# Minibinder design against a PTS EIIA type-2 domain-containing protein

The target is a bacterial PTS EIIA type-2 domain-containing protein.

Target sequence: MKLGDLLKENALIPNLSAHDKKGVLVEFAERAQAINPVLKKETVFQILHNREDLGSTAVGNGVAIPHGKVPGLDSIIAIFGRSEEGIDFQAHDEKPTHLFFVLLAPESAIGNHLQALARLSRLLKESHIREKLVNCPQEELYDFLLAEDEKI

Starting binder sequence: DEEEERFEALMQDLLIVVIFFKSDGVTPEELAKILKRRYPYSSREGIREEAAEIVLEVLDDFDEDESEKERKKEVLKEIIYEAA

The predicted pose of the binder on its target:
């Protein structure tokens, strides 16, 4: 699978307004509903919140990958968010999180969900990619993400 | 249910750890401490090894040589053992 299959241009939030973990999850839930009205924001928020309660989805180095399975969803969708100031997402390295990739998956597709997480993790493990994403002008973000995904 | 969600979270964390093993600044030992804090309950070794096997099958879709696969297997064993 390719990132462009998961992430559409209307699923980018280049400047998250939220200042804390709950606010970030609300903002992503609202965008999920805006992208696909079958995704009810209250349901998406609760799914993401419940997953964070099992342990933070912050992977360190300023990155988090909040995720969950949504009943009734037909395919995996991704939503990208960026916070210039950074959000406390309880990362193990105690650094603020600046880059967020939310993955919402169909309830019955654990293998496809794991493959999507693997692809995102491979993209984001490279420090030069993370640095570029933090500093990249918002109008260049989508093309940059797709171009880097093609290289892996 | 809650046990299934914890198993899925374990698989997801193992996958992320294995991929980030090559990333700057995070060692297998630090990742094992993180997993131990998240999964302090006594989940059986069989469940963790089952999760690791599924994660390794997912990673077969990536273009990696055999030495990298062996390193990832060793990291997974260490993390599973330390998290117990």

All structures and outcomes here are computed predictions, untested by experiment.

Step 1. The binder's isoleucine 19 (helix 1) goes to valine and aspartate 61 (helix 3) to serine. Neither has contacts to describe, because the starting design has no reliable placement on the target. Predicted binding is reduced, so the starting design remains the incumbent, the best so far. The variant also lacks a reliable placement.

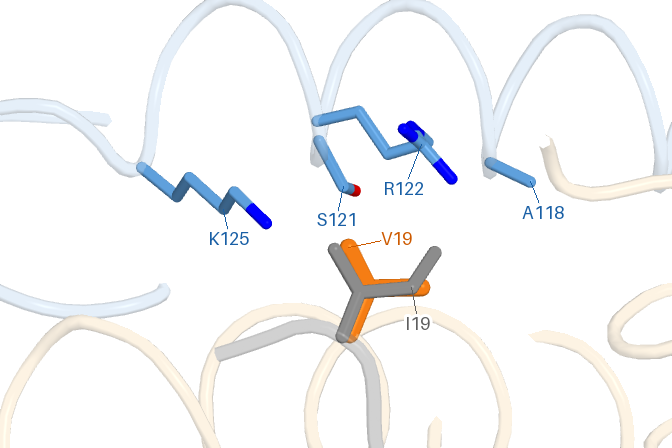
Binder isoleucine 19 (gray) to valine (orange), with target Ala118, Ser121, Arg122 and Lys125 (blue). Here and below, any dashes link polar atoms that lie close in one sampled model; the discussion ignores those that don't recur across predictions.

Step 2. In helix 1, arginine 6 goes to lysine and isoleucine 19 to arginine. The variant scores below the incumbent in the prediction. A charge replaces a hydrophobic side chain, but with the docking still uncertain, no contact explains the loss.

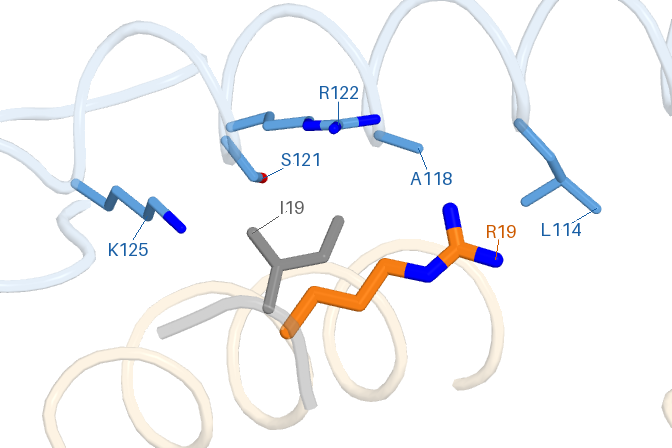
Isoleucine 19 to arginine, with target Leu114, Ala118, Ser121, Arg122 and Lys125.

Step 3. The substitutions are glutamate 8 to aspartate and glutamine 12 to asparagine (helix 1), aspartate 24 to tyrosine (loop), and isoleucine 34 to alanine (helix 2). Predicted affinity falls, and no dependable interface emerges.

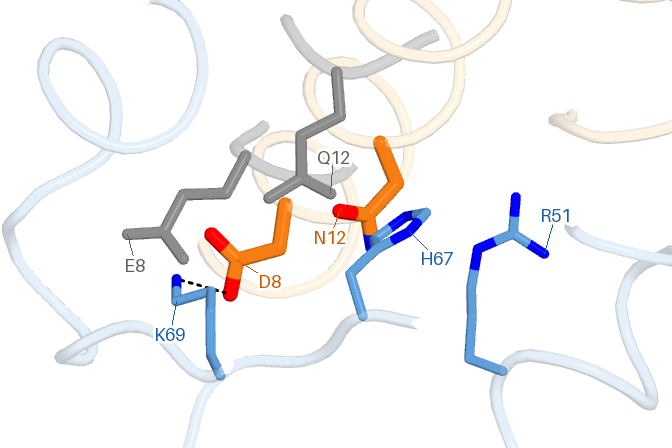
Glutamine 12 to asparagine and glutamate 8 to aspartate, old binder superposed, with target Arg51, His67 and Lys69.

Step 4. Helix 3 becomes more hydrophobic, with valine 58 to phenylalanine and aspartate 61 to alanine. The pair comes out behind in the prediction, its position on the target unresolved.

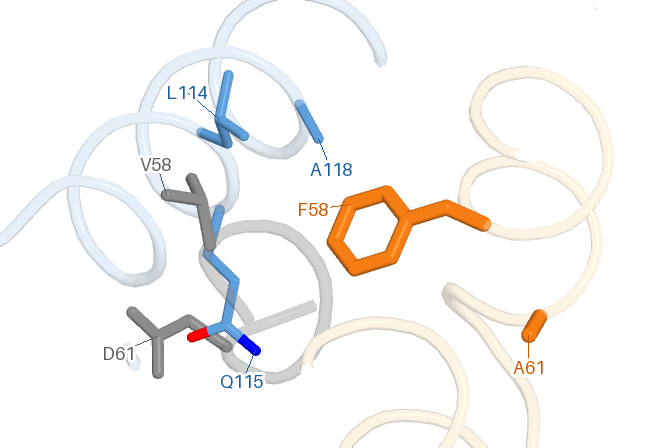
Valine 58 to phenylalanine and aspartate 61 to alanine, old binder superposed, with target Leu114, Gln115 and Ala118.

Step 5. Aspartate 24 (loop) goes to glutamine and valine 58 (helix 3) to leucine. This is predicted to weaken binding, again without a trustworthy complex to interpret.

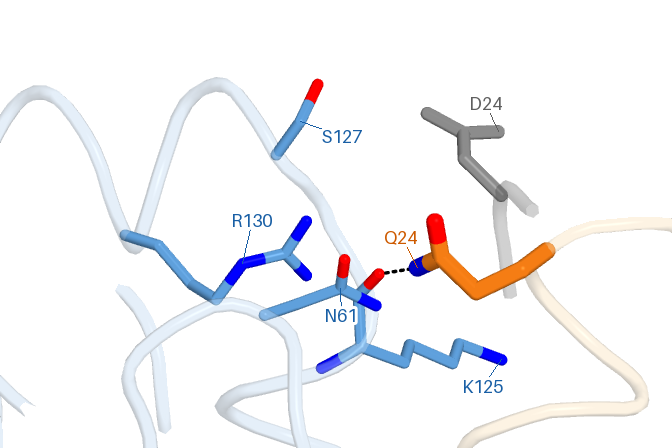
Aspartate 24 to glutamine, with target Asn61, Lys125, Ser127 and Arg130.

Step 6. Glutamine 12 (helix 1) goes to tryptophan and lysine 22 (loop) to methionine. Predicted binding is reduced, and the added hydrophobic surface does not settle where the binder sits.

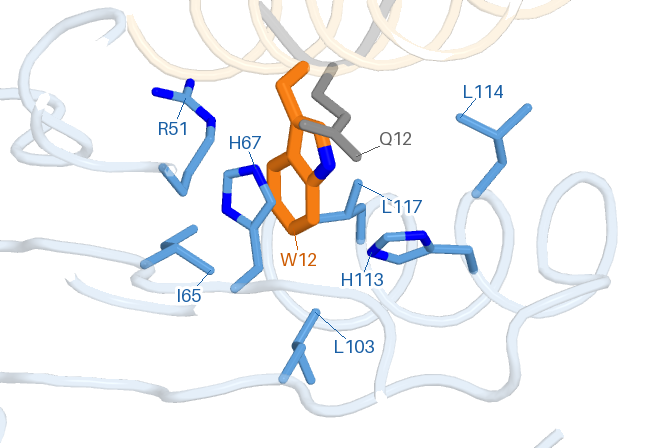
Glutamine 12 to tryptophan, with target residues including Arg51, His67 and Leu117.

Step 7. In helix 1, glutamate 5 goes to alanine, methionine 11 to valine and phenylalanine 20 to tyrosine; in the following loop, phenylalanine 21 goes to tyrosine. Predicted affinity rises sharply, and this design becomes the incumbent. It has a defined interface: Tyr20 lies against target Val59, Leu124 and Lys125 and hydrogen-bonds to the backbone of Gly60. Val11 meets target Leu114, Ala5 grazes target Leu54, and Tyr21 makes no consistent contact. Tyr20 plausibly suits a hydrophobic patch edged by polar backbone, though this step cannot divide the credit.

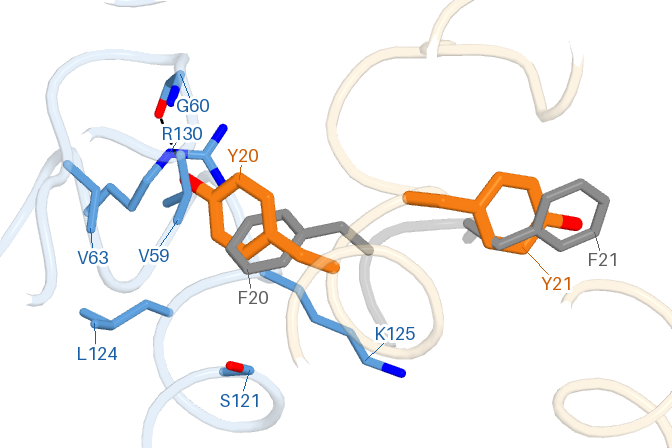
Phenylalanines 20 and 21 to tyrosine, with target residues including Val59, Gly60, Leu124 and Lys125.

Step 8. Glutamine 12 goes to leucine, leucine 15 to valine, serine 23 to tyrosine and valine 58 to histidine. In helix 1, Gln12 hydrogen-bonds to target Arg51 and His67, and Leu15 rests on target Leu114 and Ala118. Loop residue Ser23 hydrogen-bonds to target Asn61, and Val58 touches target Leu114. The variant comes out far behind in the prediction. The binder shifts, losing those hydrogen bonds and the one from Tyr20. Leu12 and Val15 contact target Leu117, His58 stays on target Leu114, and Tyr23 finds no stable partner. Lost polar anchoring is a likely contributor.

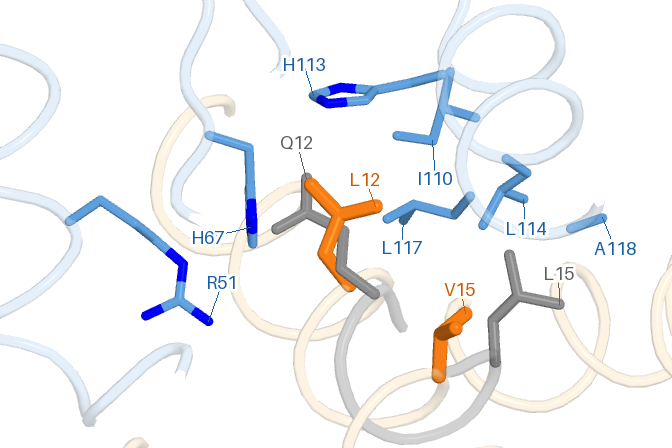
Glutamine 12 to leucine and leucine 15 to valine, with target residues including Arg51, His67, Leu114 and Leu117.

Step 9. Helix 1 takes alanine 5 to serine, alanine 9 to glycine and isoleucine 16 to leucine, and a loop takes phenylalanine 62 to leucine. Ala5 brushes target Leu54, Ala9 meets target Arg51 and Leu54, Ile16 spans target Val59 and Leu117, and Phe62 covers target Ala118, Arg119 and Arg122. Predicted binding is greatly reduced. Ser5 remains peripheral, Gly9 and Leu62 keep only glancing contacts, and Leu16 loses target Leu117. Thinner packing probably matters, and glycine may also destabilize the helix.

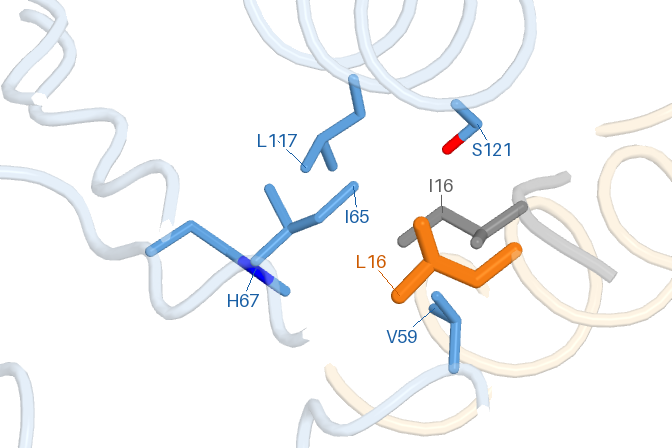
Isoleucine 16 to leucine, with target residues including Val59, Ile65 and Leu117.

Step 10. Tyrosine 20, which hydrogen-bonds to the target's Gly60 backbone, goes to phenylalanine. Predicted affinity falls. The ring keeps its packing and adds target Ser121, but the hydrogen bond disappears, and binder Arg38 nears the like-charged target Arg51. Since only the hydroxyl is removed, its bond appears to be useful.

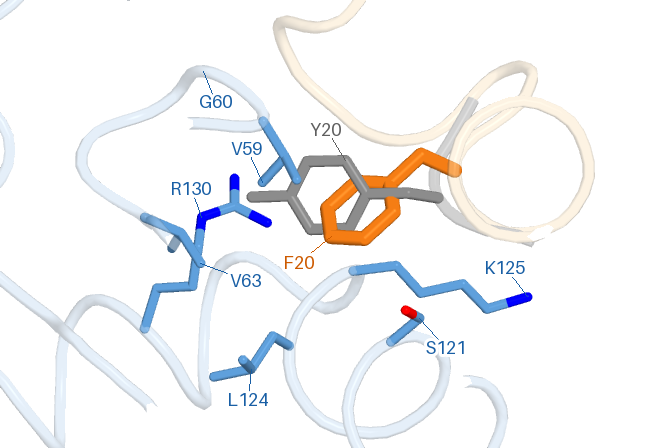
Tyrosine 20 to phenylalanine, with target residues including Val59, Gly60, Ser121 and Leu124.

Step 11. Glutamate 8, salt-bridged to target Lys69, goes to tyrosine, and valine 58, against target Leu114, goes to alanine. The pair is predicted to weaken binding greatly. Tyr8 lies on target Lys69 and Ile110 but cannot replace the charge pairing, while Ala58 still reaches target Leu114. Gln12 trades its bond to target Arg51 for one to His113, and Tyr20 loses its bond to target Gly60. Either substitution could cause this disruption.

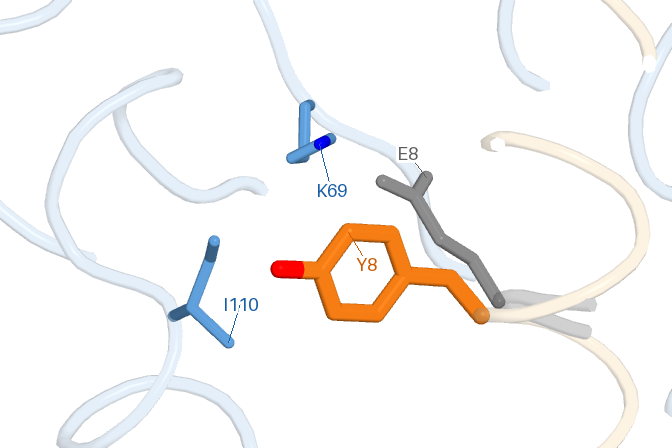
Glutamate 8 to tyrosine, with target Lys69 and Ile110.

Step 12. Isoleucine 16, on target Val59 and Leu117, goes to leucine, and phenylalanine 62, on target Ala118, Arg119 and Arg122, goes to tryptophan. The variant scores far below the incumbent in the prediction. Leu16 keeps both partners and Trp62 loses only target Arg119, which hardly explains so large a drop. Shape may matter at either site; Leu16 also features in step 9 but is not isolated in either step.

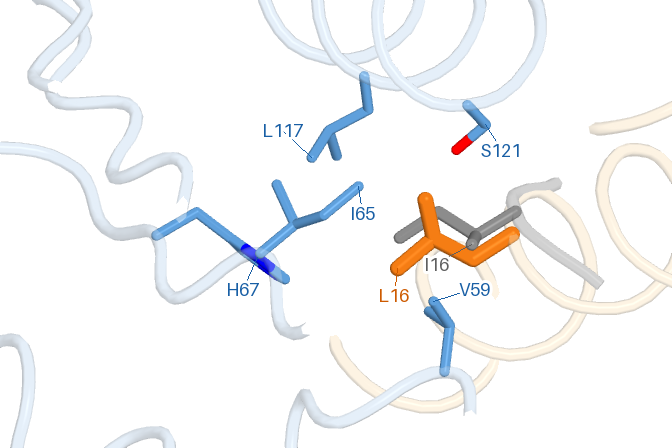
Isoleucine 16 to leucine, with target Val59, Ile65, His67, Leu117 and Ser121.

Step 13. Isoleucine 19, which sits against target Ala118, Ser121 and Arg122, goes to valine. Predicted binding is improved, and the variant becomes the incumbent. Val19 touches the same residues, so the contacts offer no explanation; perhaps the smaller side chain fits more easily. The same substitution was part of the loss in step 1, but there it had a companion substitution and no defined interface.

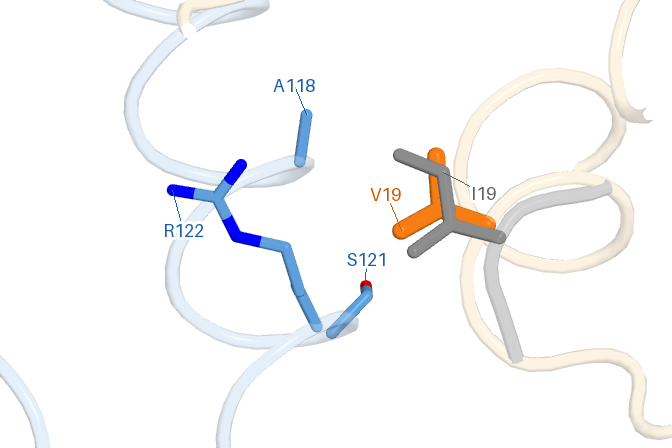
Isoleucine 19 to valine, with target Ala118, Ser121 and Arg122.

Step 14. Glutamate 2 (helix 1), with no lasting target contact, goes to leucine, and lysine 72 (helix 4), close to target Lys125, goes to tyrosine. Predicted affinity rises, and both are carried forward. Tyr72 hydrogen-bonds to target Lys125, as does the binder's Val19 backbone. Binder Glu64 gains packing against target Arg122, and Leu2 skims target Leu54. Exchanging charge repulsion for a hydrogen bond is a plausible reason, although Leu2 may contribute.

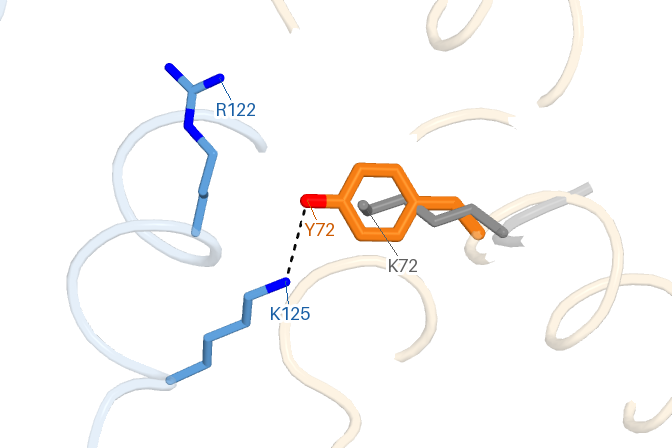
Lysine 72 to tyrosine, with target Arg122 and Lys125.

Step 15. Glutamine 12, hydrogen-bonded to target Arg51 and His67, goes to glutamate, and proline 40, a loop residue without regular target contact, goes to serine. The variant comes out behind in the prediction. Glu12 forms a salt bridge with target Arg51 and still bonds to His67, and Tyr21 gains bonds to target Val59 and His92. However, Val19 loses its bond to target Lys125, and binder Lys22 its salt bridge to target Glu126. These losses may outweigh the gains, or removing proline may loosen the loop.

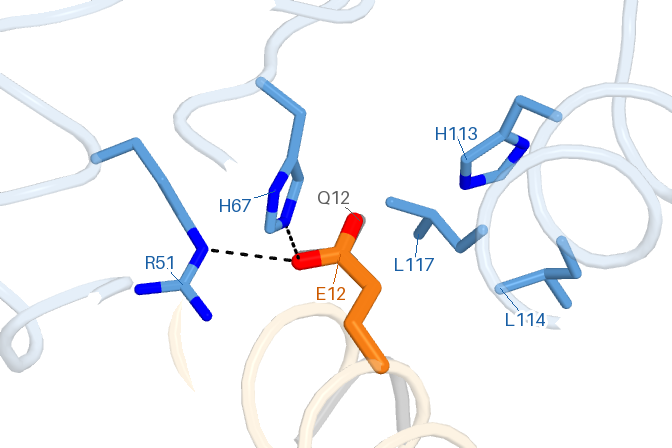
Glutamine 12 to glutamate, with target residues including Arg51, His67 and Leu117.

Step 16. Aspartate 63, a loop residue whose backbone hydrogen-bonds to target Arg122, goes to tyrosine. Predicted affinity falls steeply. Tyr63 has no persistent contact, and the links from Val19 to target Lys125 and from Lys22 to target Glu126 vanish. Aspartate may support the loop's shape, and its charge probably suits this basic part of the target.

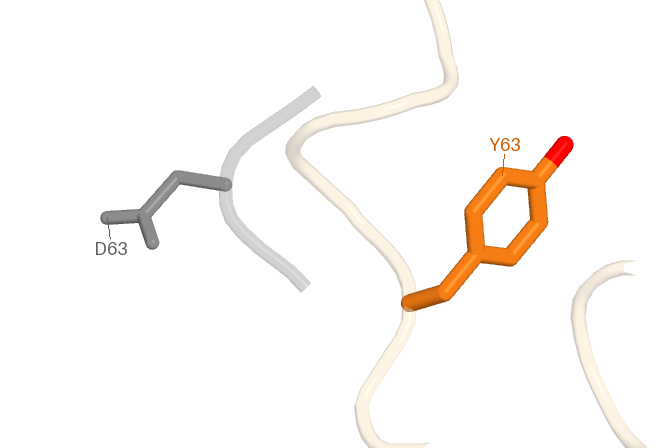
Aspartate 63 to tyrosine, old binder superposed, with no target residue near enough to draw.

Step 17. Tyrosine 39, a loop residue in light contact with target Arg51 and Leu54, goes to proline. Predicted binding is much reduced. Pro39 grazes target Asp53, Leu54 and Gly55. Although Tyr21 gains hydrogen bonds, Ile16 loses target Leu117, and Val19 and Lys22 lose their hold on target Lys125. Proline's constrained backbone may reshape the loop and disturb distant contacts.

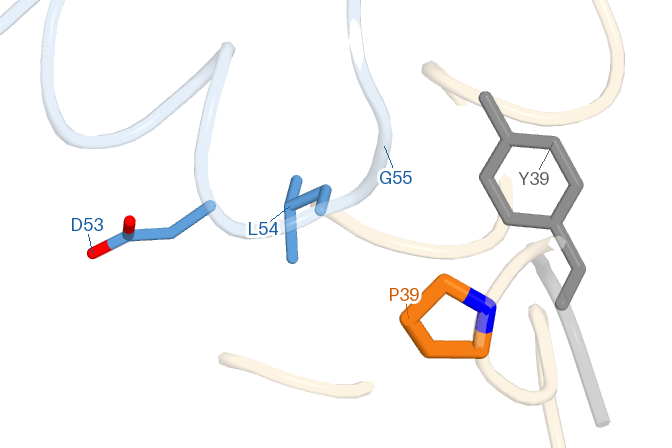
Tyrosine 39 to proline, old binder superposed, with target Asp53, Leu54 and Gly55.

The best design overall is the incumbent from step 14, which carries Leu2, Ala5, Val11, Val19, Tyr20, Tyr21 and Tyr72. Its predicted binding is far better than the start's, and its interface is confidently modelled.

Final binder sequence: DLEEARFEALVQDLLIVVVYYKSDGVTPEELAKILKRRYPYSSREGIREEAAEIVLEVLDDFDEDESEKERYKEVLKEIIYEAA

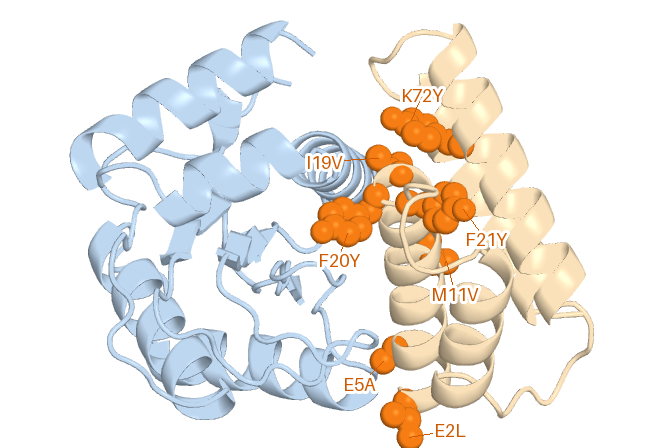
The final complex, with the target pale blue, the binder pale orange and side chains changed from the start as orange spheres.

The predictions favor a binder whose first helix lays aliphatic side chains (Val11, Leu15, Ile16 and a compact Val19) across target Val59, Leu114, Leu117 and Ala118. At binder position 20 they prefer tyrosine, whose ring packs while its hydroxyl reaches the target's Gly60 backbone. Polar residues flank this core: Glu8 pairs with target Lys69, Asp13 with target Arg51, Lys22 with target Glu126, and neutral Gln12 with target Arg51 and His67. Further along the binder, Val58 covers target Leu114, aromatic Phe62 and the acidic Asp63 and Glu64 gather around target Arg122, and uncharged Tyr72 bonds to target Lys125.

Single substitutions support the choices at positions 19, 20, 39 and 63; the rest are inferred from grouped substitutions or modelled contacts. The predictions disfavor removing the Tyr20 hydroxyl, putting proline at 39 or tyrosine at 63, and combinations that trade the polar residues at 8 or 12 for hydrophobic ones or reshape Ile16 and Phe62.